Mutations in a minibinder designed against phage XkdN-like protein

The starting design was a 70-residue minibinder that laid two helices against phage XkdN-like protein. Structures and effects on binding were all computed, and none was measured experimentally.

Target sequence: MNMVDRLLKADVVNKLAERPEKKVKMERLSKLFGFDFIITLRAIDPERYADIQKMAVDFTNGSADNIDIYQMQTQTLLAGIADPDLKNKDLLEKFGAVLPGDIIRKLFLAGEIADLTAQITELNGYTTQEKADKAVKN

Starting design: SEAELQAFLNQFQGKFANLQRLEAKIAKTKDPGERRRLIREYQRRLRELNRSHRDFVRKMRREERERRRQ

A model of the two together, with the target as the first chain:
């Protein structure tokens, strides 16, 4: 029995559609709103994540000397937050958001954005074991 | 090569995740002296990441020129 035969027999398609998820309680927003404000993070579709990575490593016009951290954060959160739906039209209107990513900076503090971005990146399998930044460099 | 591209992407994403963790730590640090030290470290890492990005772009452009020559 070969691997192709095994894939054809198994319920592979349904199981692969189950991307990793993680729930995160936002402490500041929970206190502010008076209810548990919980965000669902989900691993980003591989093709969409490749597009985000390409955008960050764009060498179009030869002016891509510096990585656009703001753009990477924005695209990562838009793609990796499964709930709430940050593309909801009524929500965008309520926050006065003009661009799809505008609500992110209106809702979250910079530290919260960085923390969520790191967690989504790690959820997609880009985890590292380096803790060198806390011990070795001192 | 394909291995070199894979290694760059893995390294880039790992460094980006570490940079995001450092940014989150800075936001939670109240002591002014410690926060300033962490910001200097963030800037150092960002410069390194930008340099790695530029080096990769230069490499990709050289390989593209070579492919055009066939």
């Amino acid at each position: 029995m070969n691997m192709v035969d095994r894939l054809l027999k198994a319920d592979v398609v349904n199981k692969l559609a189950e991307r990793p998820e993680k729930k995160v309680k936002m402490e500041r927003l929970s206190k502010l709103f008076g209810f548990d404000f919980i965000i669902t993070l989900r691993a980003i579709d591989p093709e969409r994540y490749a597009d985000i990575q390409k955008m960050a490593v764009d060498f179009t016009n030869g002016s891509a000397d510096n990585i656009d951290i703001y753009q990477m954060q924005t695209q990562t959160l838009l793609a990796g937050i499964a709930d709430p739906d940050l593309k909801n039209k009524d929500l965008l209107e309520k926050f006065g958001a003009v661009l799809p990513g505008d609500i992110i900076r209106k809702l979250f503090l910079a530290g919260e954005i960085a923390d969520l971005t790191a967690q989504i990146t790690e959820l997609n399998g880009y985890t590292t074991q380096e803790k060198a930044d806390k011990a070795v460099k001192n | 090569s394909e291995a070199e591209l894979q290694a760059f992407l893995n390294q880039f994403q790992g460094k980006f995740a570490n940079l995001q963790r450092l940014e989150a730590k800075i936001a939670k640090t109240k002591d002014p002296g410690e926060r300033r030290r962490l910001i200097r470290e963030y800037q150092r890492r960002l410069r390194e990441l930008n340099r790695s990005h530029r080096d990769f772009v230069r490499k990709m452009r050289r390989e593209e020129r070579e492919r055009r020559r066939q």

Binder helix 1, from Phe12 to Ala24, lay along a mostly helical target surface that included Met72, Gln73 and the stretch from Ala114 to Tyr126. Binder helix 2, from Leu46 to Val57, rested on the target loop around Ile67. Each new design was made from the best so far, the working design, and compared with it.

1. G14H and A17L changed helix 1, where Gly14 had no steady contact and Ala17 touched target Thr121. The pair was predicted to stabilize the complex greatly, and this became the working design. His14 packed on target Tyr126 and Thr127 and hydrogen-bonded to the Thr127 backbone, while Leu17 reached target Ala118, Thr121, Glu122 and Tyr126 through Thr128. Binder Asn18 also gained a contact with that loop. The larger side chains probably covered surface that glycine and alanine had left open.

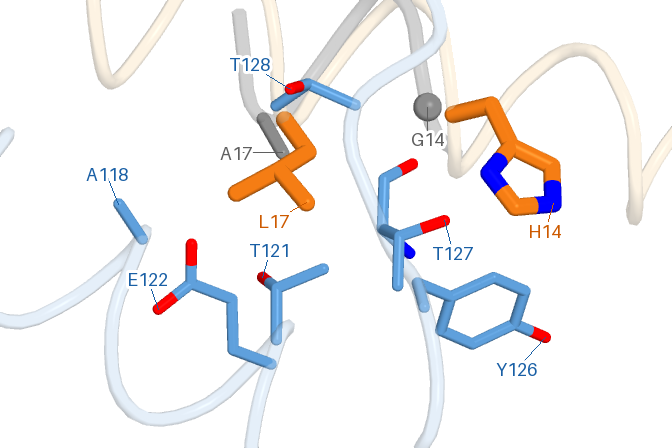
G14H and A17L beside target Thr121, Glu122 and Tyr126 to Thr128, with old side chains gray, new ones orange and target residues blue. Here and below, any dashes link polar atoms that lie close in one sampled model; the text follows the consensus of the predictions, so the two can differ.

2. L9H, L49S and H53M altered both helices. Leu9 had touched target Gln53 and Val57, Leu49 target Ile67, and His53 target Val57 and Ile67, with hydrogen bonds to the target backbone. The design was far inferior by the score. No reliable binding arrangement emerged, so new contacts could not be assigned. Replacing two interface leucines with polar residues may have removed needed hydrophobic packing, although Met53 could also have contributed.

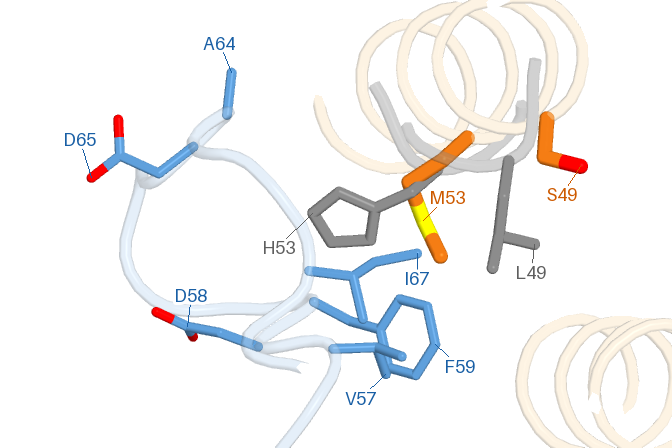
H53M and L49S overlaid on the working design's pose, near target Val57, Asp65 and Ile67.

3. Q13E and R21K lay in helix 1. Gln13 had hydrogen-bonded to target Tyr49 amid Gln53 and Tyr126, and Arg21 had formed a salt bridge with target Glu122. The mutations were expected to reduce affinity sharply, and the model could not place the binder with confidence. Lysine preserved the charge at position 21, so the likelier cause was Glu13, whose negative charge would be costly to bury between tyrosines.

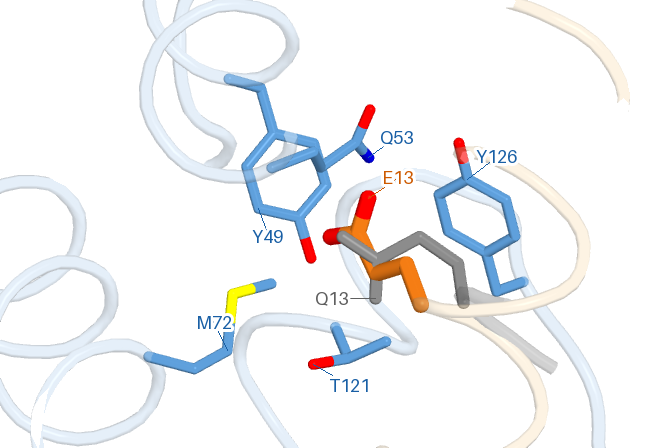
Q13E overlaid on the working design's pose, among target Tyr49, Gln53 and Tyr126.

4. Q20M and H53V replaced a polar residue in each helix. Gln20 had hydrogen-bonded to target Gln73 and touched Ala114, Thr117 and Ala118; His53 had bonded to the backbone of target Val57 and Asp65. The pair was predicted to be helpful and was carried forward. Met20 kept the same neighbors, and Val53 packed on target Thr60 and Ile67. Nonpolar packing apparently outweighed the lost hydrogen bonds, though neither mutation was tested alone.

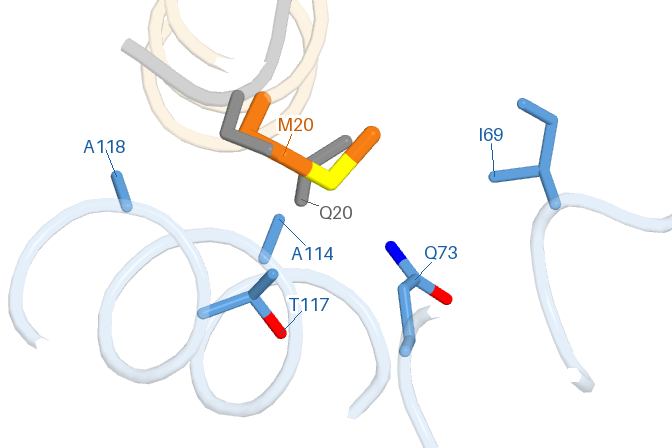
Q20M beside target Gln73, Ala114, Thr117 and Ala118.

5. N10H, Q13M and R21K came next, all in helix 1. Asn10 had hydrogen-bonded to target Tyr126 and Gln13 to target Tyr49, while Arg21 now paired with both Asp115 and Glu122 of the target. The design was superior by the score and became the working design. His10 only grazed Tyr126, Met13 packed on Tyr49, Gln53 and Tyr126, and Lys21 kept the Glu122 salt bridge and touched target Thr128. Flexible, nonpolar methionine plausibly suited the aromatic surroundings. The tolerance of Lys21 here strengthened the suspicion against Glu13 in design 3.

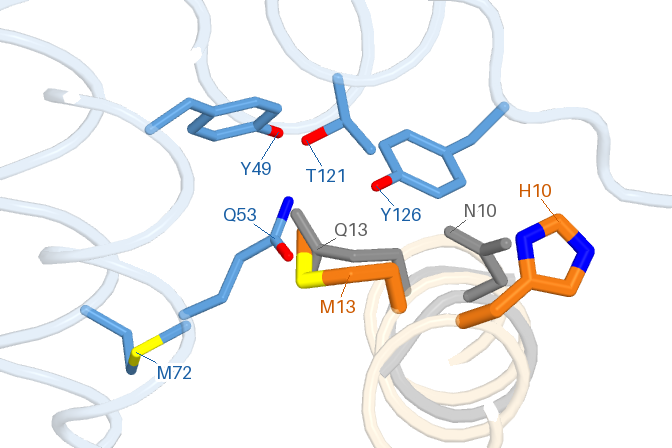
Q13M and N10H near target Tyr49, Gln53 and Tyr126.

6. A24V and R61K changed Ala24, which sat on target Ala114 and Asp115, and Arg61 of helix 2, which hydrogen-bonded to target Asn61. They were predicted to be harmless but offered no gain, and were not retained. Both new residues kept those partners, suggesting that valine's extra bulk found little more surface to cover.

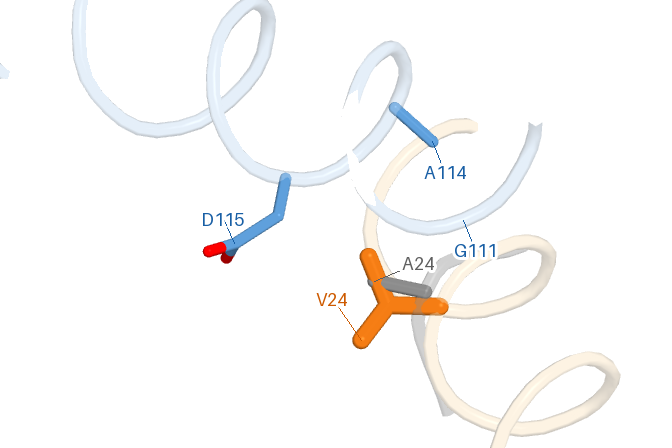
A24V beside target Gly111, Ala114 and Asp115.

7. F16M and A27T affected helix 1, where Phe16 packed on target Ile69, Met72 and Thr117, and Ala27 brushed target Gly111. The pair was predicted to destabilize the complex. Met16 no longer reached Thr117, Thr27 pressed on Gly111, and binder Met20 lost target Ala114. Methionine may have filled the space less well than a ring, or the larger residue at 27 may have nudged the helix.

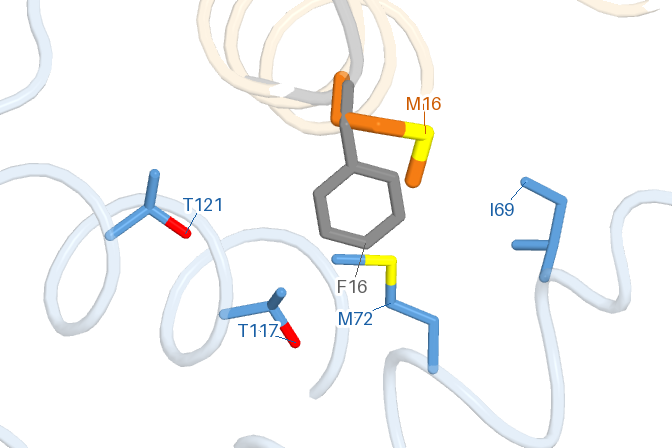
F16M among target Ile69, Met72 and Thr117.

8. H14T and R44H replaced His14, hydrogen-bonded to the backbone of target Thr127, and Arg44 of helix 2, which had no steady partner. The design was about level by the score and was set aside. Thr14 made only marginal contact with Thr127, and His44 stayed clear of the target. The hydrogen bond thus seemed dispensable, hinting that Leu17 had supplied more of the gain in design 1.

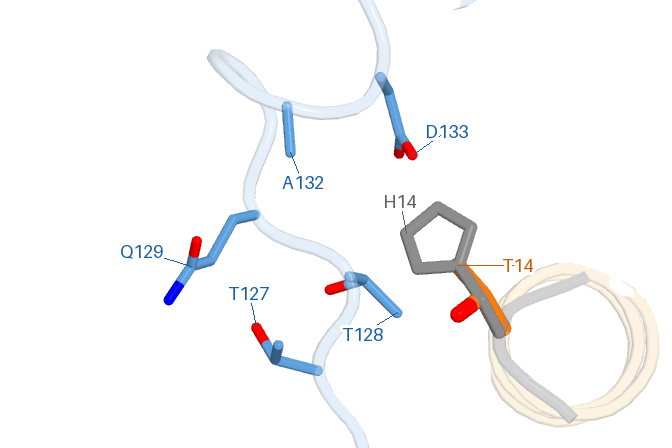
H14T beside target Thr127, Thr128 and Gln129.

9. Y42L and L49V shortened two side chains of helix 2. Tyr42 had grazed target Ile69, and Leu49 had packed on target Ile67. The changes were predicted to be harmful. Leu42 made no steady contact, and although Val49 still touched Ile67, binder Asn50 no longer did. Looser packing around Ile67 was a plausible cause, consistent with design 2.

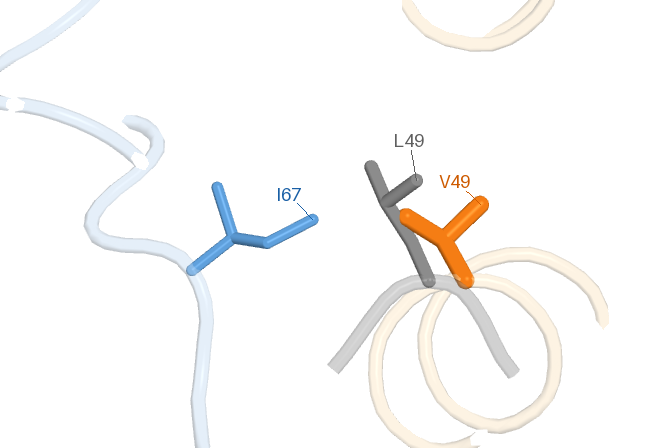
L49V beside target Ile67.

10. E41K and R61K also lay in helix 2, where Glu41 had no steady target contact and Arg61 bonded to target Asn61. Affinity was expected to stay about the same, and the working design remained. Lys41 found no partner, and Lys61 only skimmed Asn61. Both positions appeared too peripheral to matter much.

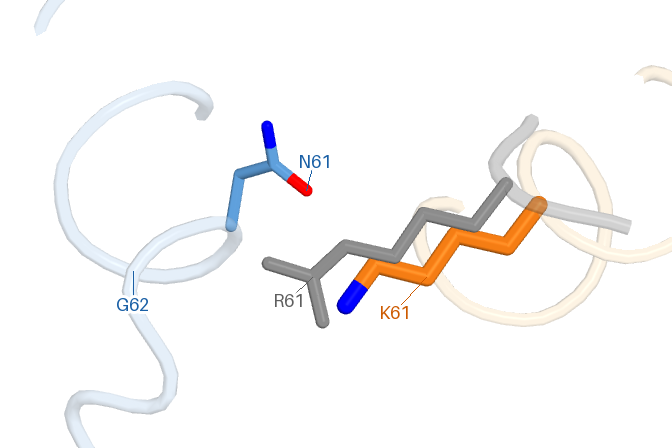
R61K near target Asn61 and Gly62.

11. R44I and R61M exchanged two arginines for nonpolar residues, the first off the interface and the second against target Asn61. The design was neither superior nor inferior by the score and was not adopted. Ile44 made no steady contact, and Met61 touched Asn61 only lightly. Neither charge nor a hydrogen bond seemed necessary at position 61.

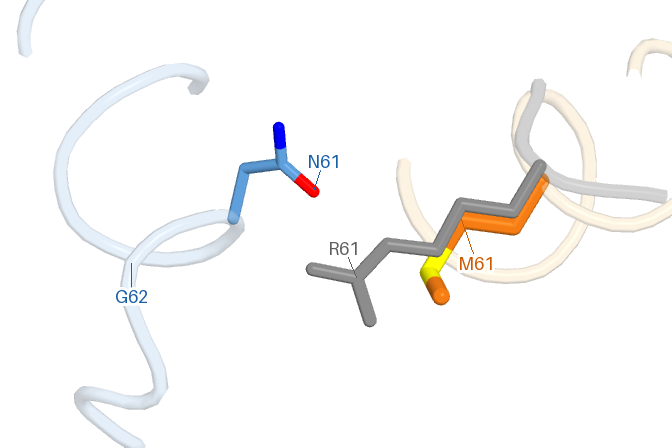
R61M near target Asn61 and Gly62.

12. M13H and N18H changed Met13, packed among target Tyr49, Gln53 and Tyr126, and Asn18, which touched target Thr128. They were expected to reduce affinity. His13 kept the same neighbors and added a hydrogen bond to Tyr49, while His18 touched target Glu130 instead of Thr128. The bond may not have repaid the burial of a polar ring, but the shift at 18 could also have been responsible.

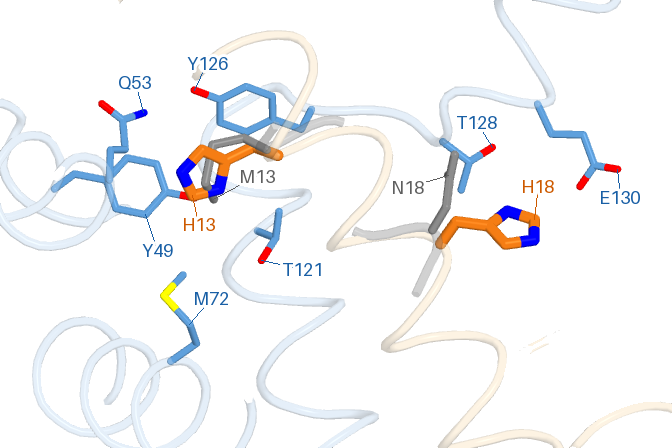
M13H and N18H with target Tyr49, Gln53, Tyr126, Thr128 and Glu130.

13. F8L, L17Y and N50F spanned both helices. Phe8 had brushed target Val57, Leu17 had nestled between target Ala118 and Thr128, and Asn50 had touched target Ile67. The design was inferior by the score. Leu8 lost contact, and Phe50 spread over target Ala64 to Ile67 while binder Val53 lost Ile67. Tyr17 hydrogen-bonded to target Glu122 but lost Tyr126 and Thr128, and binder Lys21 lost its salt bridge. Either new ring may have crowded out useful neighboring interactions.

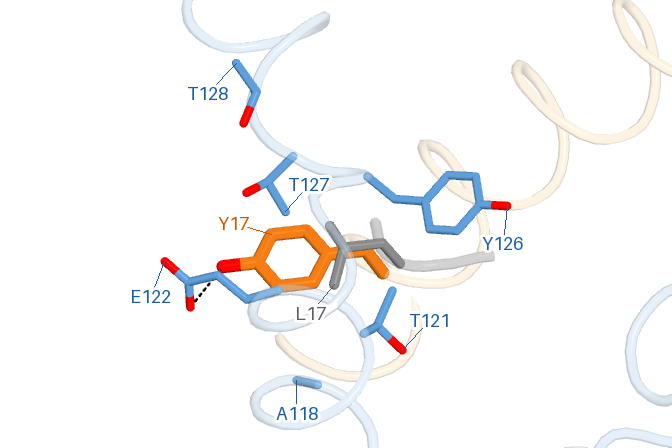
L17Y among target Ala118, Thr121, Glu122 and Tyr126 to Thr128.

14. N18D, M20Q and E23L altered helix 1. Asn18 had touched target Thr128, Met20 had packed between target Gln73 and Ala118, and Glu23 had hydrogen-bonded to Gln73. The predicted stability of the complex was essentially unchanged, and the mutations were not kept. Asp18 bonded to the backbone of target Gln129, Gln20 regained its bond to Gln73, and Leu23 retained only target Ala114. Gains and losses may have cancelled, or methionine was simply not essential at 20.

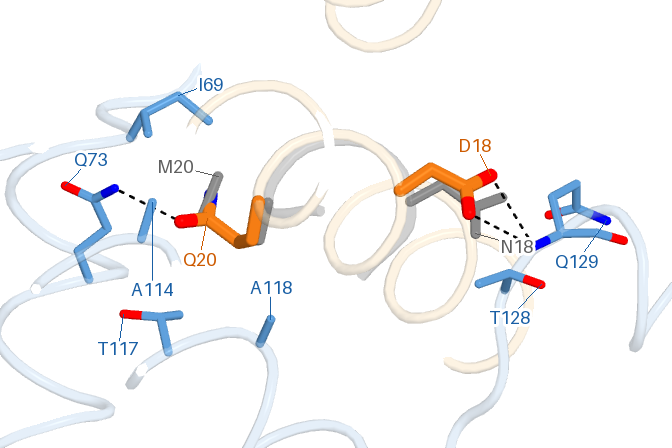
M20Q and N18D with target Gln73, Thr117, Ala118, Thr128 and Gln129.

15. F12D, L17A and K21Q replaced three residues along helix 1. Phe12 had packed on target Ala56, Ile67 and Met72, Leu17 had spanned target Thr121 and the Tyr126 loop, and Lys21 had paired with target Glu122. The combination was predicted to be very harmful. All three replacements made only faint contacts, and binder Asn50 and Val53 lost Ile67. A charge on a hydrophobic patch, an underfilled site and a missing salt bridge could each have contributed.

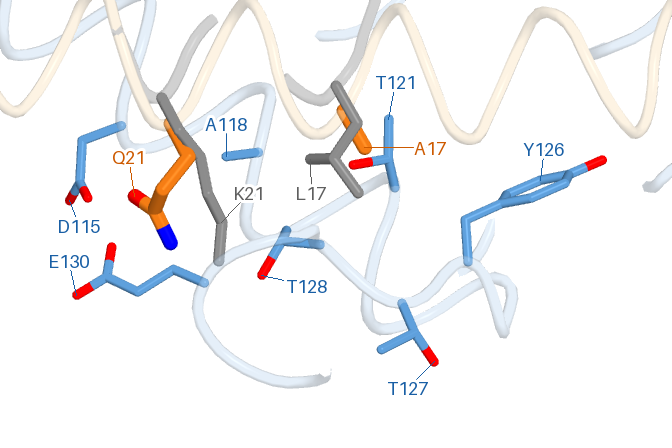
L17A and K21Q near target Ala118, Thr121 and Thr128.

16. H14D and A27L changed His14, which lay against target Thr127, and Ala27, which grazed target Gly111. The pair was predicted to destabilize the complex. Asp14 kept the backbone hydrogen bond but lost the packing, Leu27 reached target Ala110 and Gly111, and binder Lys21 came close to the like charge of target Lys131. As in design 7, binder Met20 lost target Ala114, suggesting that bulk at 27 displaced the helix, although the acid at 14 may also have been unfavorable.

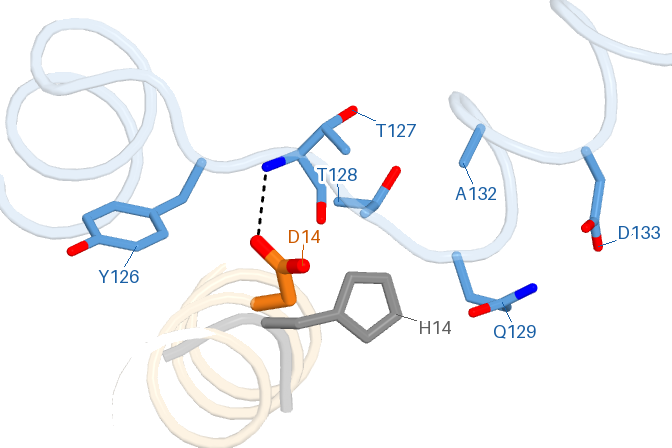
H14D beside target Tyr126, Thr127 and Thr128.

Design 5 was the best overall. It carried N10H, Q13M, G14H, A17L, Q20M, R21K and H53V, had a confidently modelled interface, and was far superior to the starting design by the score.

Final design: SEAELQAFLHQFMHKFLNLMKLEAKIAKTKDPGERRRLIREYQRRLRELNRSVRDFVRKMRREERERRRQ

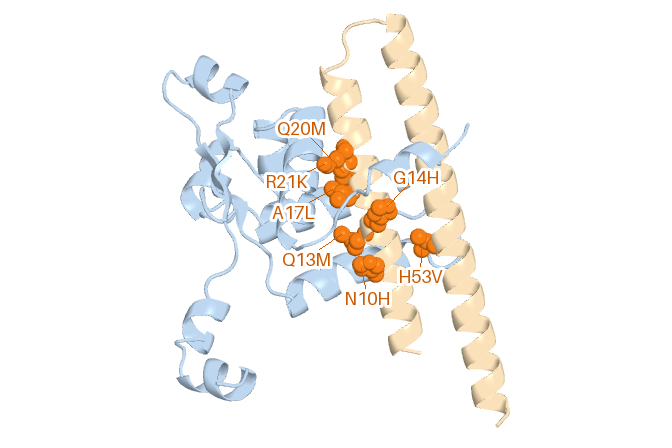
The final complex, with the target pale blue, the binder pale orange and side chains that differ from the start as orange spheres.

Because mutations came in groups, single-position preferences remained inferences. On helix 1, the predictions favored phenylalanines at 12 and 16 over the hydrophobic patch around target Met72, methionine at 13 beside target Tyr49 and Tyr126, leucine at 17 between target Thr121 and the following loop, and a positive residue at 21 facing target Glu122. On helix 2, they favored Leu49 and Val53 against target Ile67. Position 14 accepted histidine or threonine, position 20 accepted methionine or glutamine, and substitutions at 24, 41, 44 and 61 mattered little.

The predictions argued against acids at 12, 13 and possibly 14, a much smaller or larger residue at 17, a shorter one at 49, and added bulk at 27. Overall, they favored well-fitted nonpolar packing on this target more consistently than extra hydrogen bonds.